User: A phenylalanine closes the chain of acyl carrier protein from Buchnera aphidicola subsp. Baizongia pistaciae, and a nanobody is modelled against it.

Target: MQNIEKKIKKIIAQQLGLIEQKITNESLLVEDLNADSLDIVELIMAFEEEFNIEITDEEAENLTSVQSIFDIIKKYVF

Starting nanobody: QVQLVESGGGLVQAGGSLRLSCAASGSGVGSFNRGWYRQAPGKQRELVAAIFVSGFEAYADSVKGRFTISRDNAKNTVYLQMNSLKPGDTAVYYCNLINNRKGTRTEYWGQGTQVTVSS

Computed backbone of the complex, before any changes:
Amino acid sequence: MQNIEKKIKKIIAQQLGLIEQKITNESLLVEDLNADSLDIVELIMAFEEEFNIEITDEEAENLTSVQSIFDIIKKYVF
Amino acid sequence: QVQLVESGGGLVQAGGSLRLSCAASGSGVGSFNRGWYRQAPGKQRELVAAIFVSGFEAYADSVKGRFTISRDNAKNTVYLQMNSLKPGDTAVYYCNLINNRKGTRTEYWGQGTQVTVSS
């Protein structure tokens, strides 16, 4: 399952223009990775397309850390 | 309704290969992610491999490099090519279809096919 986590980090790095190795599970999207509101919407859309999921608005509001992204995606994928 | 039929299981010597097939029938099957799971006696069912609608493939660490998932969308069929088989791969293998739409999980499972790897 770690290749799903690696894919998520790769998407985050690509969308935010970051080095993948600097992203940790504890990284906060806004505070640590400098995502703005448009970045977060685009990240959600990228995850929805990649993993064939539809994230609710309530779940989207709770996507604050890289770990929270892992938890939601793993819940839906499996 | 959606139905799944696994085939291709059997008895094989360690180091050998098998190819599992999972044919799906029913409307809308192309909108689902496809997966292979396995369950050995006395163990919990575990994911082996998945292929997403996007084409992204995920593998359990224990099978990475040895197993390959693939699909034929025209036949609504997914395959699991299993190479370099080990006795620890012995299990009943199940395929499934899953999608998740705004918190609603829809899933279908096959009946399973036995894979036995002798040393």

How should I read changes to this design?

Expert: All structures and binding outcomes here are computed, not measured. Each round changes the nanobody and is compared with the current lead. Numbering is sequential along each chain, not an antibody scheme.

User: What do Asn99Tyr and Arg105Asn do in CDR3?

Expert: Asn99 grazes target Asn52, and Arg105 hydrogen-bonds to the backbone of target Phe78. The modelled interface deteriorates sharply, leaving no reliable pose. Asparagine may be too short to replace arginine, though the tyrosine could also contribute.

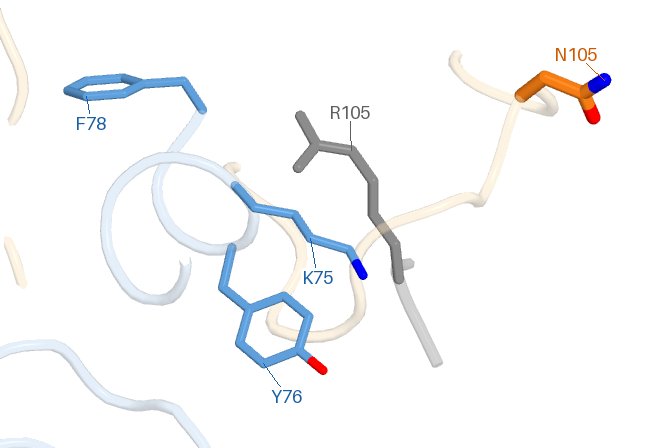
Arg105Asn laid onto the earlier pose near target Lys75, Tyr76 and Phe78, with the old side chain gray, the new orange and the target blue. The close-ups each come from a single predicted structure, whose polar contacts are dashed; the text goes by what most predictions agree on, which may be fewer bonds.

User: And Gly30Arg, in CDR1?

Expert: Gly30 has no lasting target contact. Predicted binding is about the same, so the lead stands. Arginine finds no steady partner either.

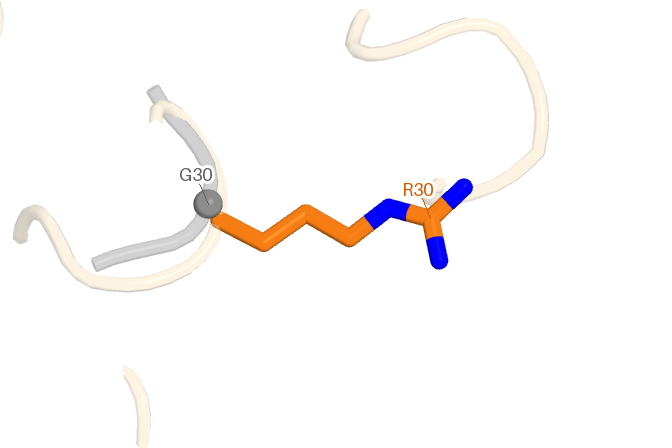
Gly30Arg, with no target residue close enough to draw.

User: Val53Gln with Phe56Trp, in CDR2?

Expert: Val53 rests on target Asn52, and Phe56 on target Asn3, Ile4, Lys7 and Phe51. The pair is predicted to weaken binding greatly. No dependable pose emerges; tryptophan may overfill its space, or glutamine may pack poorly.

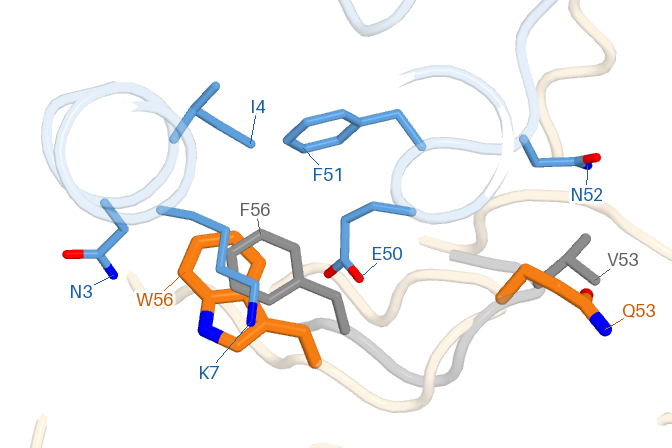
Phe56Trp and Val53Gln near target Asn3, Ile4, Lys7, Glu50, Phe51 and Asn52.

User: Ala58Gly and Arg105Gln?

Expert: Ala58 touches target Ile4, while Arg105 holds the target's terminal backbone. This variant is far less likely to bind, by the model, and its placement is uncertain. Losing either the methyl group or the positive charge could be responsible.

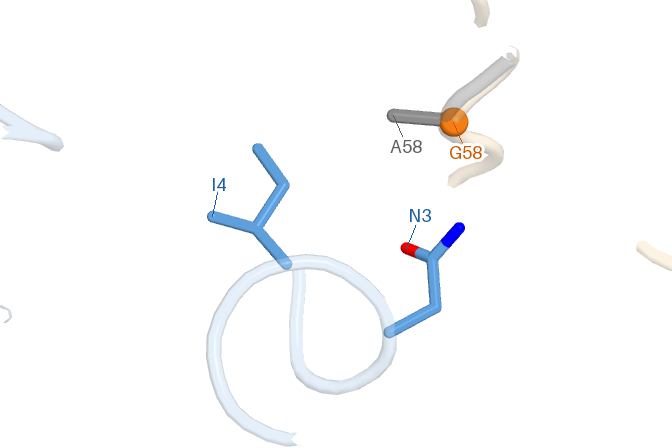
Ala58Gly laid onto the earlier pose near target Asn3 and Ile4.

User: What about Arg101Thr and Lys102Leu?

Expert: Both original residues lie against target Glu54, Arg101 forming a salt bridge and Lys102 a backbone-to-backbone hydrogen bond. The modelled interface holds roughly level, and the lead stays. Thr101 meets target Asn52 and Ile53, Leu102 only brushes Glu54, and nanobody Asn33 lets go of Asn52. The salt bridge seems dispensable.

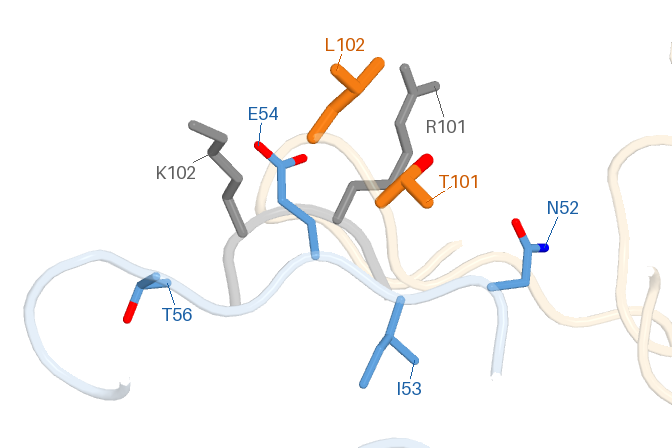
Arg101Thr and Lys102Leu near target Asn52, Ile53, Glu54 and Thr56.

User: Phe52Tyr with Val53Ile?

Expert: Phe52 sits against target Phe51 and Val77, and Val53 against target Asn52. The result is a much poorer predicted binder, without a trustworthy pose. Both side chains grow only a little, suggesting a tight fit at one or both positions.

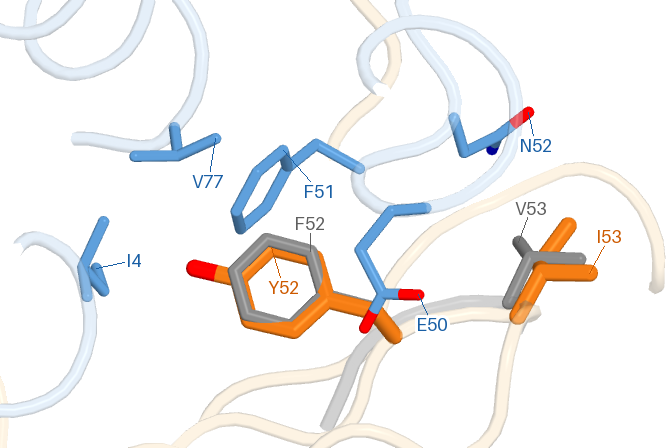
Phe52Tyr and Val53Ile near target Ile4, Glu50, Phe51, Asn52 and Val77.

User: Gly28Asp?

Expert: This CDR1 glycine makes no steady contact. Predicted binding hardly moves, and the change is not kept. Aspartate also stays clear of the target.

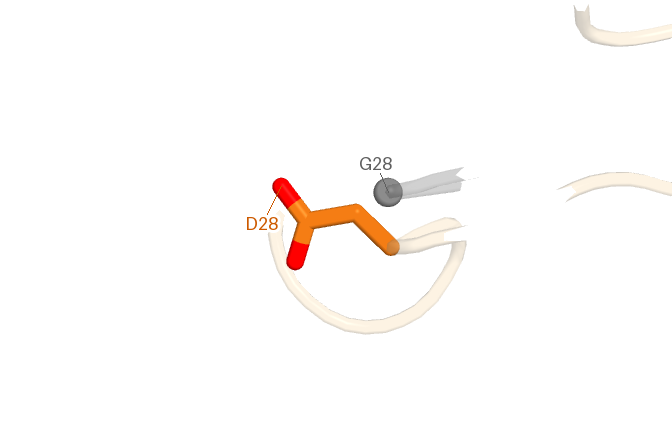
Gly28Asp, with no target residue within drawing range.

User: Tyr59Pro and Thr104Asp?

Expert: Tyr59, in CDR2, skims target Met1 and Asn3; Thr104, in CDR3, has no regular partner. The modelled interface improves, making this the current lead. Neither position gains contacts, but nanobody Ser54, Asp61 and Lys64 add hydrogen bonds to target Glu50, the Gln2 backbone and Asn3, respectively. Nanobody Glu57 loses its bond to Asn3. The effect looks indirect, and neither change can be credited alone.

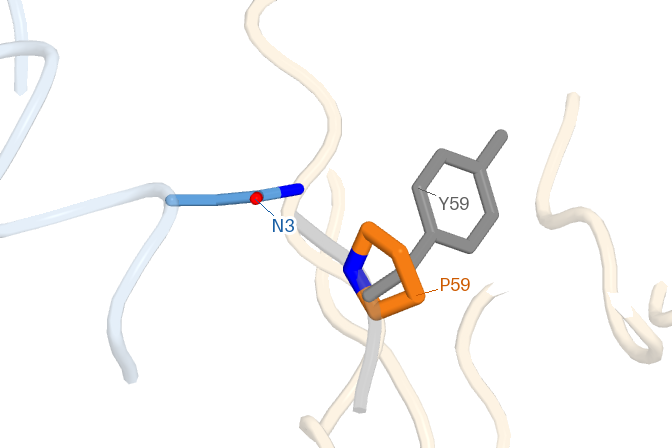
Tyr59Pro beside target Asn3.

User: Gly30Arg again, with Ile98Leu?

Expert: Gly30 lacks a partner, and Ile98, in CDR3, lightly touches target Tyr76. Together they are predicted to strengthen binding, and both carry forward. Leu98 settles against target Val77 and Phe78, while Arg30 still contacts nothing steadily. Since Gly30Arg alone was neutral earlier, leucine's fit to this nonpolar patch is the likelier cause.

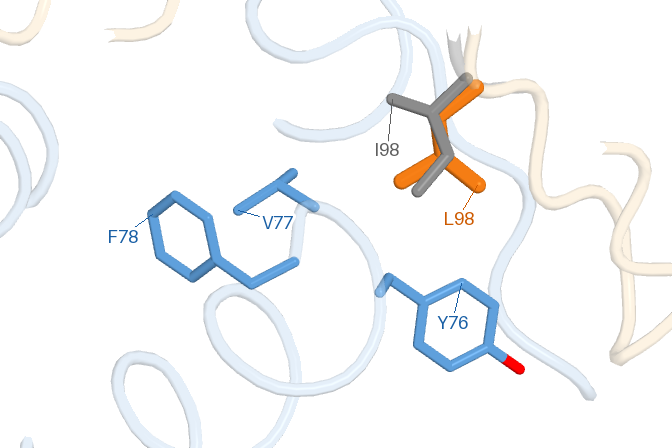
Ile98Leu near target Tyr76, Val77 and Phe78.

User: Ala50Trp and Phe52Trp?

Expert: Ala50 has no stable contact, whereas Phe52 covers target Phe51 and Val77. By the model, this design is much less likely to bind. It finds no convincing pose, perhaps because two bulky rings crowd the CDR2 face.

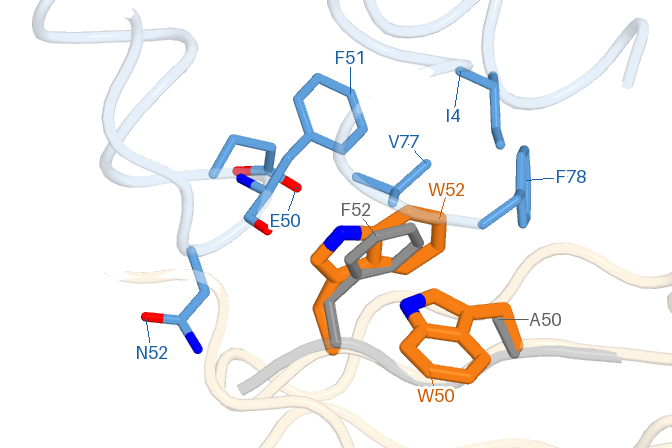
Phe52Trp and Ala50Trp laid onto the earlier pose near target Ile4, Glu50, Phe51, Asn52, Val77 and Phe78.

User: Asn33Gln, with Pro59Tyr?

Expert: Asn33, in CDR1, hydrogen-bonds to the target's Phe51 backbone and leans on its Asn52; Pro59 grazes target Met1 and Asn3. The modelled interface deteriorates severely, with no reliable placement. Tyr59 was tolerated at the start, so suspicion falls on glutamine's extra length.

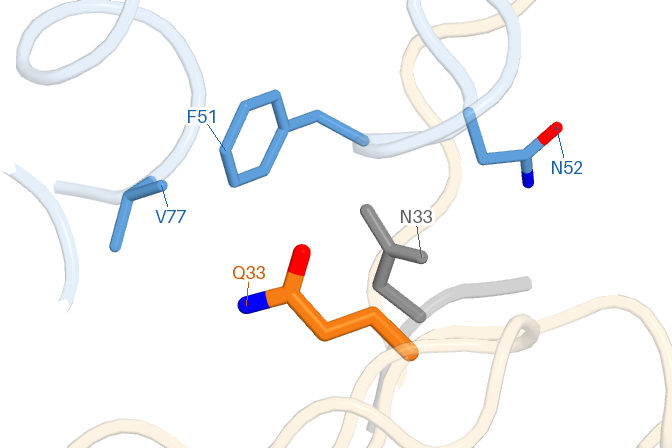
Asn33Gln near target Phe51, Asn52 and Val77.

User: Ser31Asn and Phe32Leu?

Expert: Ser31's backbone hydrogen-bonds to target Asn52, which Phe32 just brushes. These make a far poorer predicted binder. Both contacts survive, but Leu98 leaves target Phe78 and Lys102 loses its backbone bond to target Glu54. Altering CDR1 may unsettle CDR3, though the local contacts don't explain it.

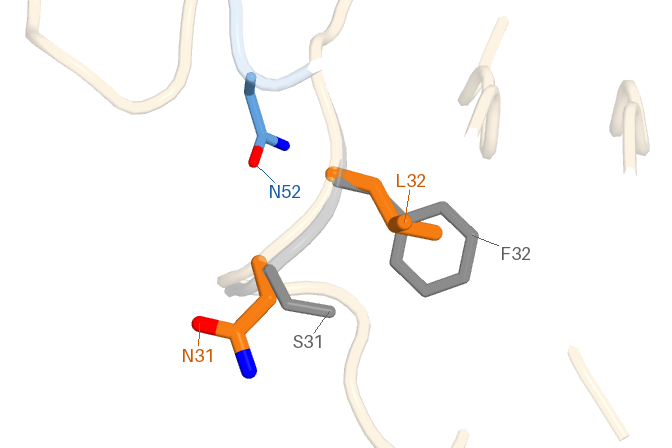
Ser31Asn and Phe32Leu beside target Asn52.

User: Asn33His with Arg101Asn?

Expert: Asn33 bonds to the target's Phe51 backbone; Arg101 now hydrogen-bonds to target Asn52 and lies against Glu54. The changes are predicted to weaken binding drastically, and the pose becomes uncertain. Position 101 has tolerated threonine, so histidine fitting badly at 33 is plausible, though not isolated.

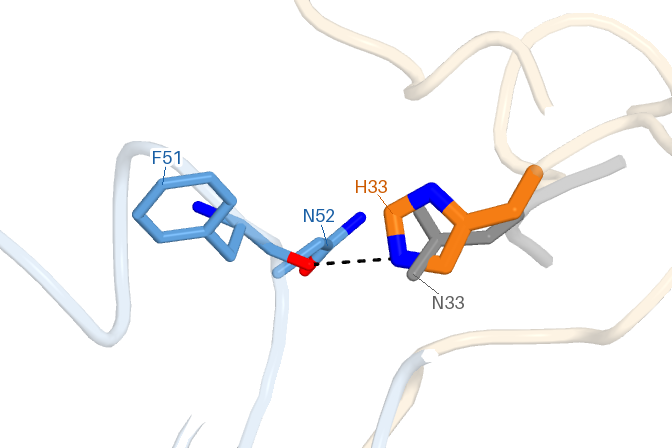
Asn33His near target Phe51 and Asn52.

User: Asn99Leu and Asn100Phe?

Expert: Asn99 skims target Asn52. Asn100 pairs backbones with target Glu54, and both touches Tyr76 and hydrogen-bonds to its backbone. The variant is less likely to bind, by the model. Leu99 still skims Asn52 and Phe100 still touches Tyr76, but both hydrogen bonds vanish, probably a real cost. Arg101 gains a bond to the target's Asn52 backbone, while Leu98 and Lys102 slip off target Phe78 and Thr56.

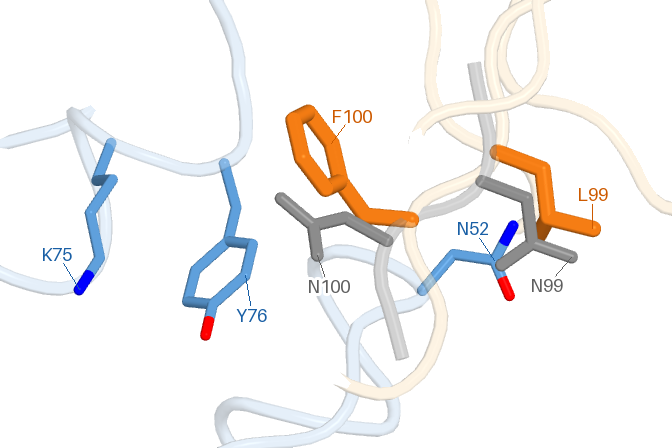
Asn100Phe and Asn99Leu near target Asn52, Lys75 and Tyr76.

User: Arg101Ile by itself?

Expert: Arg101 bonds to target Asn52 and rests on Glu54. The replacement gives a better predicted binder and becomes the current lead. Ile101 keeps the Glu54 contact without the hydrogen bond, and nanobody Phe52 gains target Ile4. A compact, nonpolar side chain may seat the loop better.

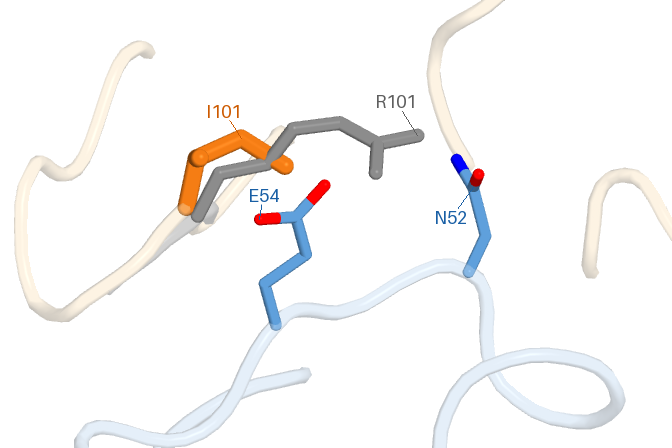
Arg101Ile near target Asn52 and Glu54.

User: Ala58Ser and Arg105Leu?

Expert: Ala58 meets target Ile4, and Arg105 the backbone of target Phe78. The modelled interface deteriorates greatly. Ser58 retains its contact, but Leu105 has none. Leu98 also loses target Val77 and Phe78, and Asn100 its bond to target Tyr76. Losses clustered at the target's tail point toward the missing arginine.

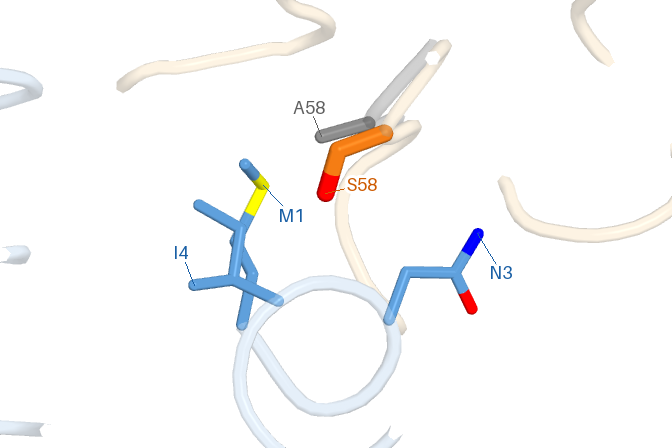
Ala58Ser near target Met1, Asn3 and Ile4.

User: Asn100Thr with Arg105Leu?

Expert: Between them, Asn100 and Arg105 bond to the backbones of target Glu54, Tyr76 and Phe78. Replacing both is predicted to weaken binding severely. No credible pose remains, possibly because two anchors on the target's tail go at once.

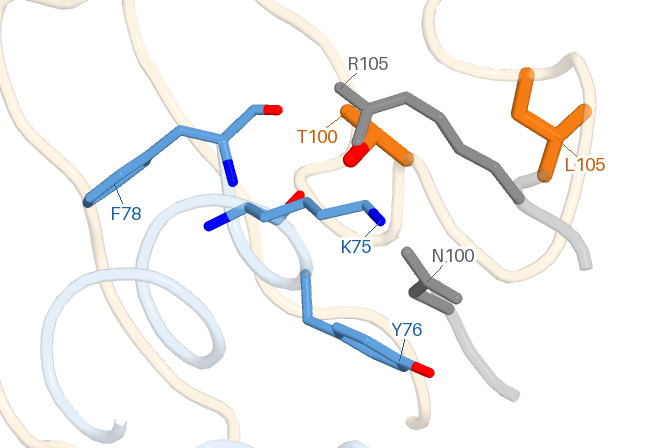
Asn100Thr and Arg105Leu laid onto the earlier pose near target Lys75, Tyr76 and Phe78.

User: Which design comes out best?

Expert: The one carrying Gly30Arg, Tyr59Pro, Ile98Leu, Arg101Ile and Thr104Asp. It is a far better predicted binder than the start, with a confidently modelled interface.

Final nanobody: QVQLVESGGGLVQAGGSLRLSCAASGSGVRSFNRGWYRQAPGKQRELVAAIFVSGFEAPADSVKGRFTISRDNAKNTVYLQMNSLKPGDTAVYYCNLLNNIKGDRTEYWGQGTQVTVSS

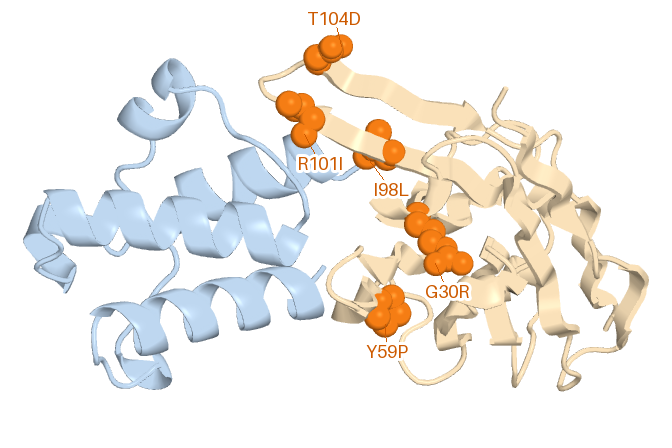
The final complex, target pale blue and nanobody pale orange, with side chains differing from the start as orange spheres.

User: What does this target want from a binder?

Expert: The predictions favor closely fitted nonpolar side chains on target Ile4, Phe51, Val77 and Phe78, supplied by nanobody Phe52, Phe56, Ala58 and Leu98. Nanobody Val53 and Ile101 suit the surfaces of target Asn52 and Glu54, with no salt bridge needed at 101.

They also favor hydrogen bonds to the target's backbone: Asn33 to Phe51, Ser54 to Glu50, Asn100 to Glu54 and Tyr76, Lys102 to Glu54, and the long, positive Arg105 to Phe78.

They disfavor enlarging positions 52, 53 and 56, or replacing Asn33, Asn100, Arg105 or the Ser31–Phe32 pair. Those changes all came in pairs, so individual blame remains an inference.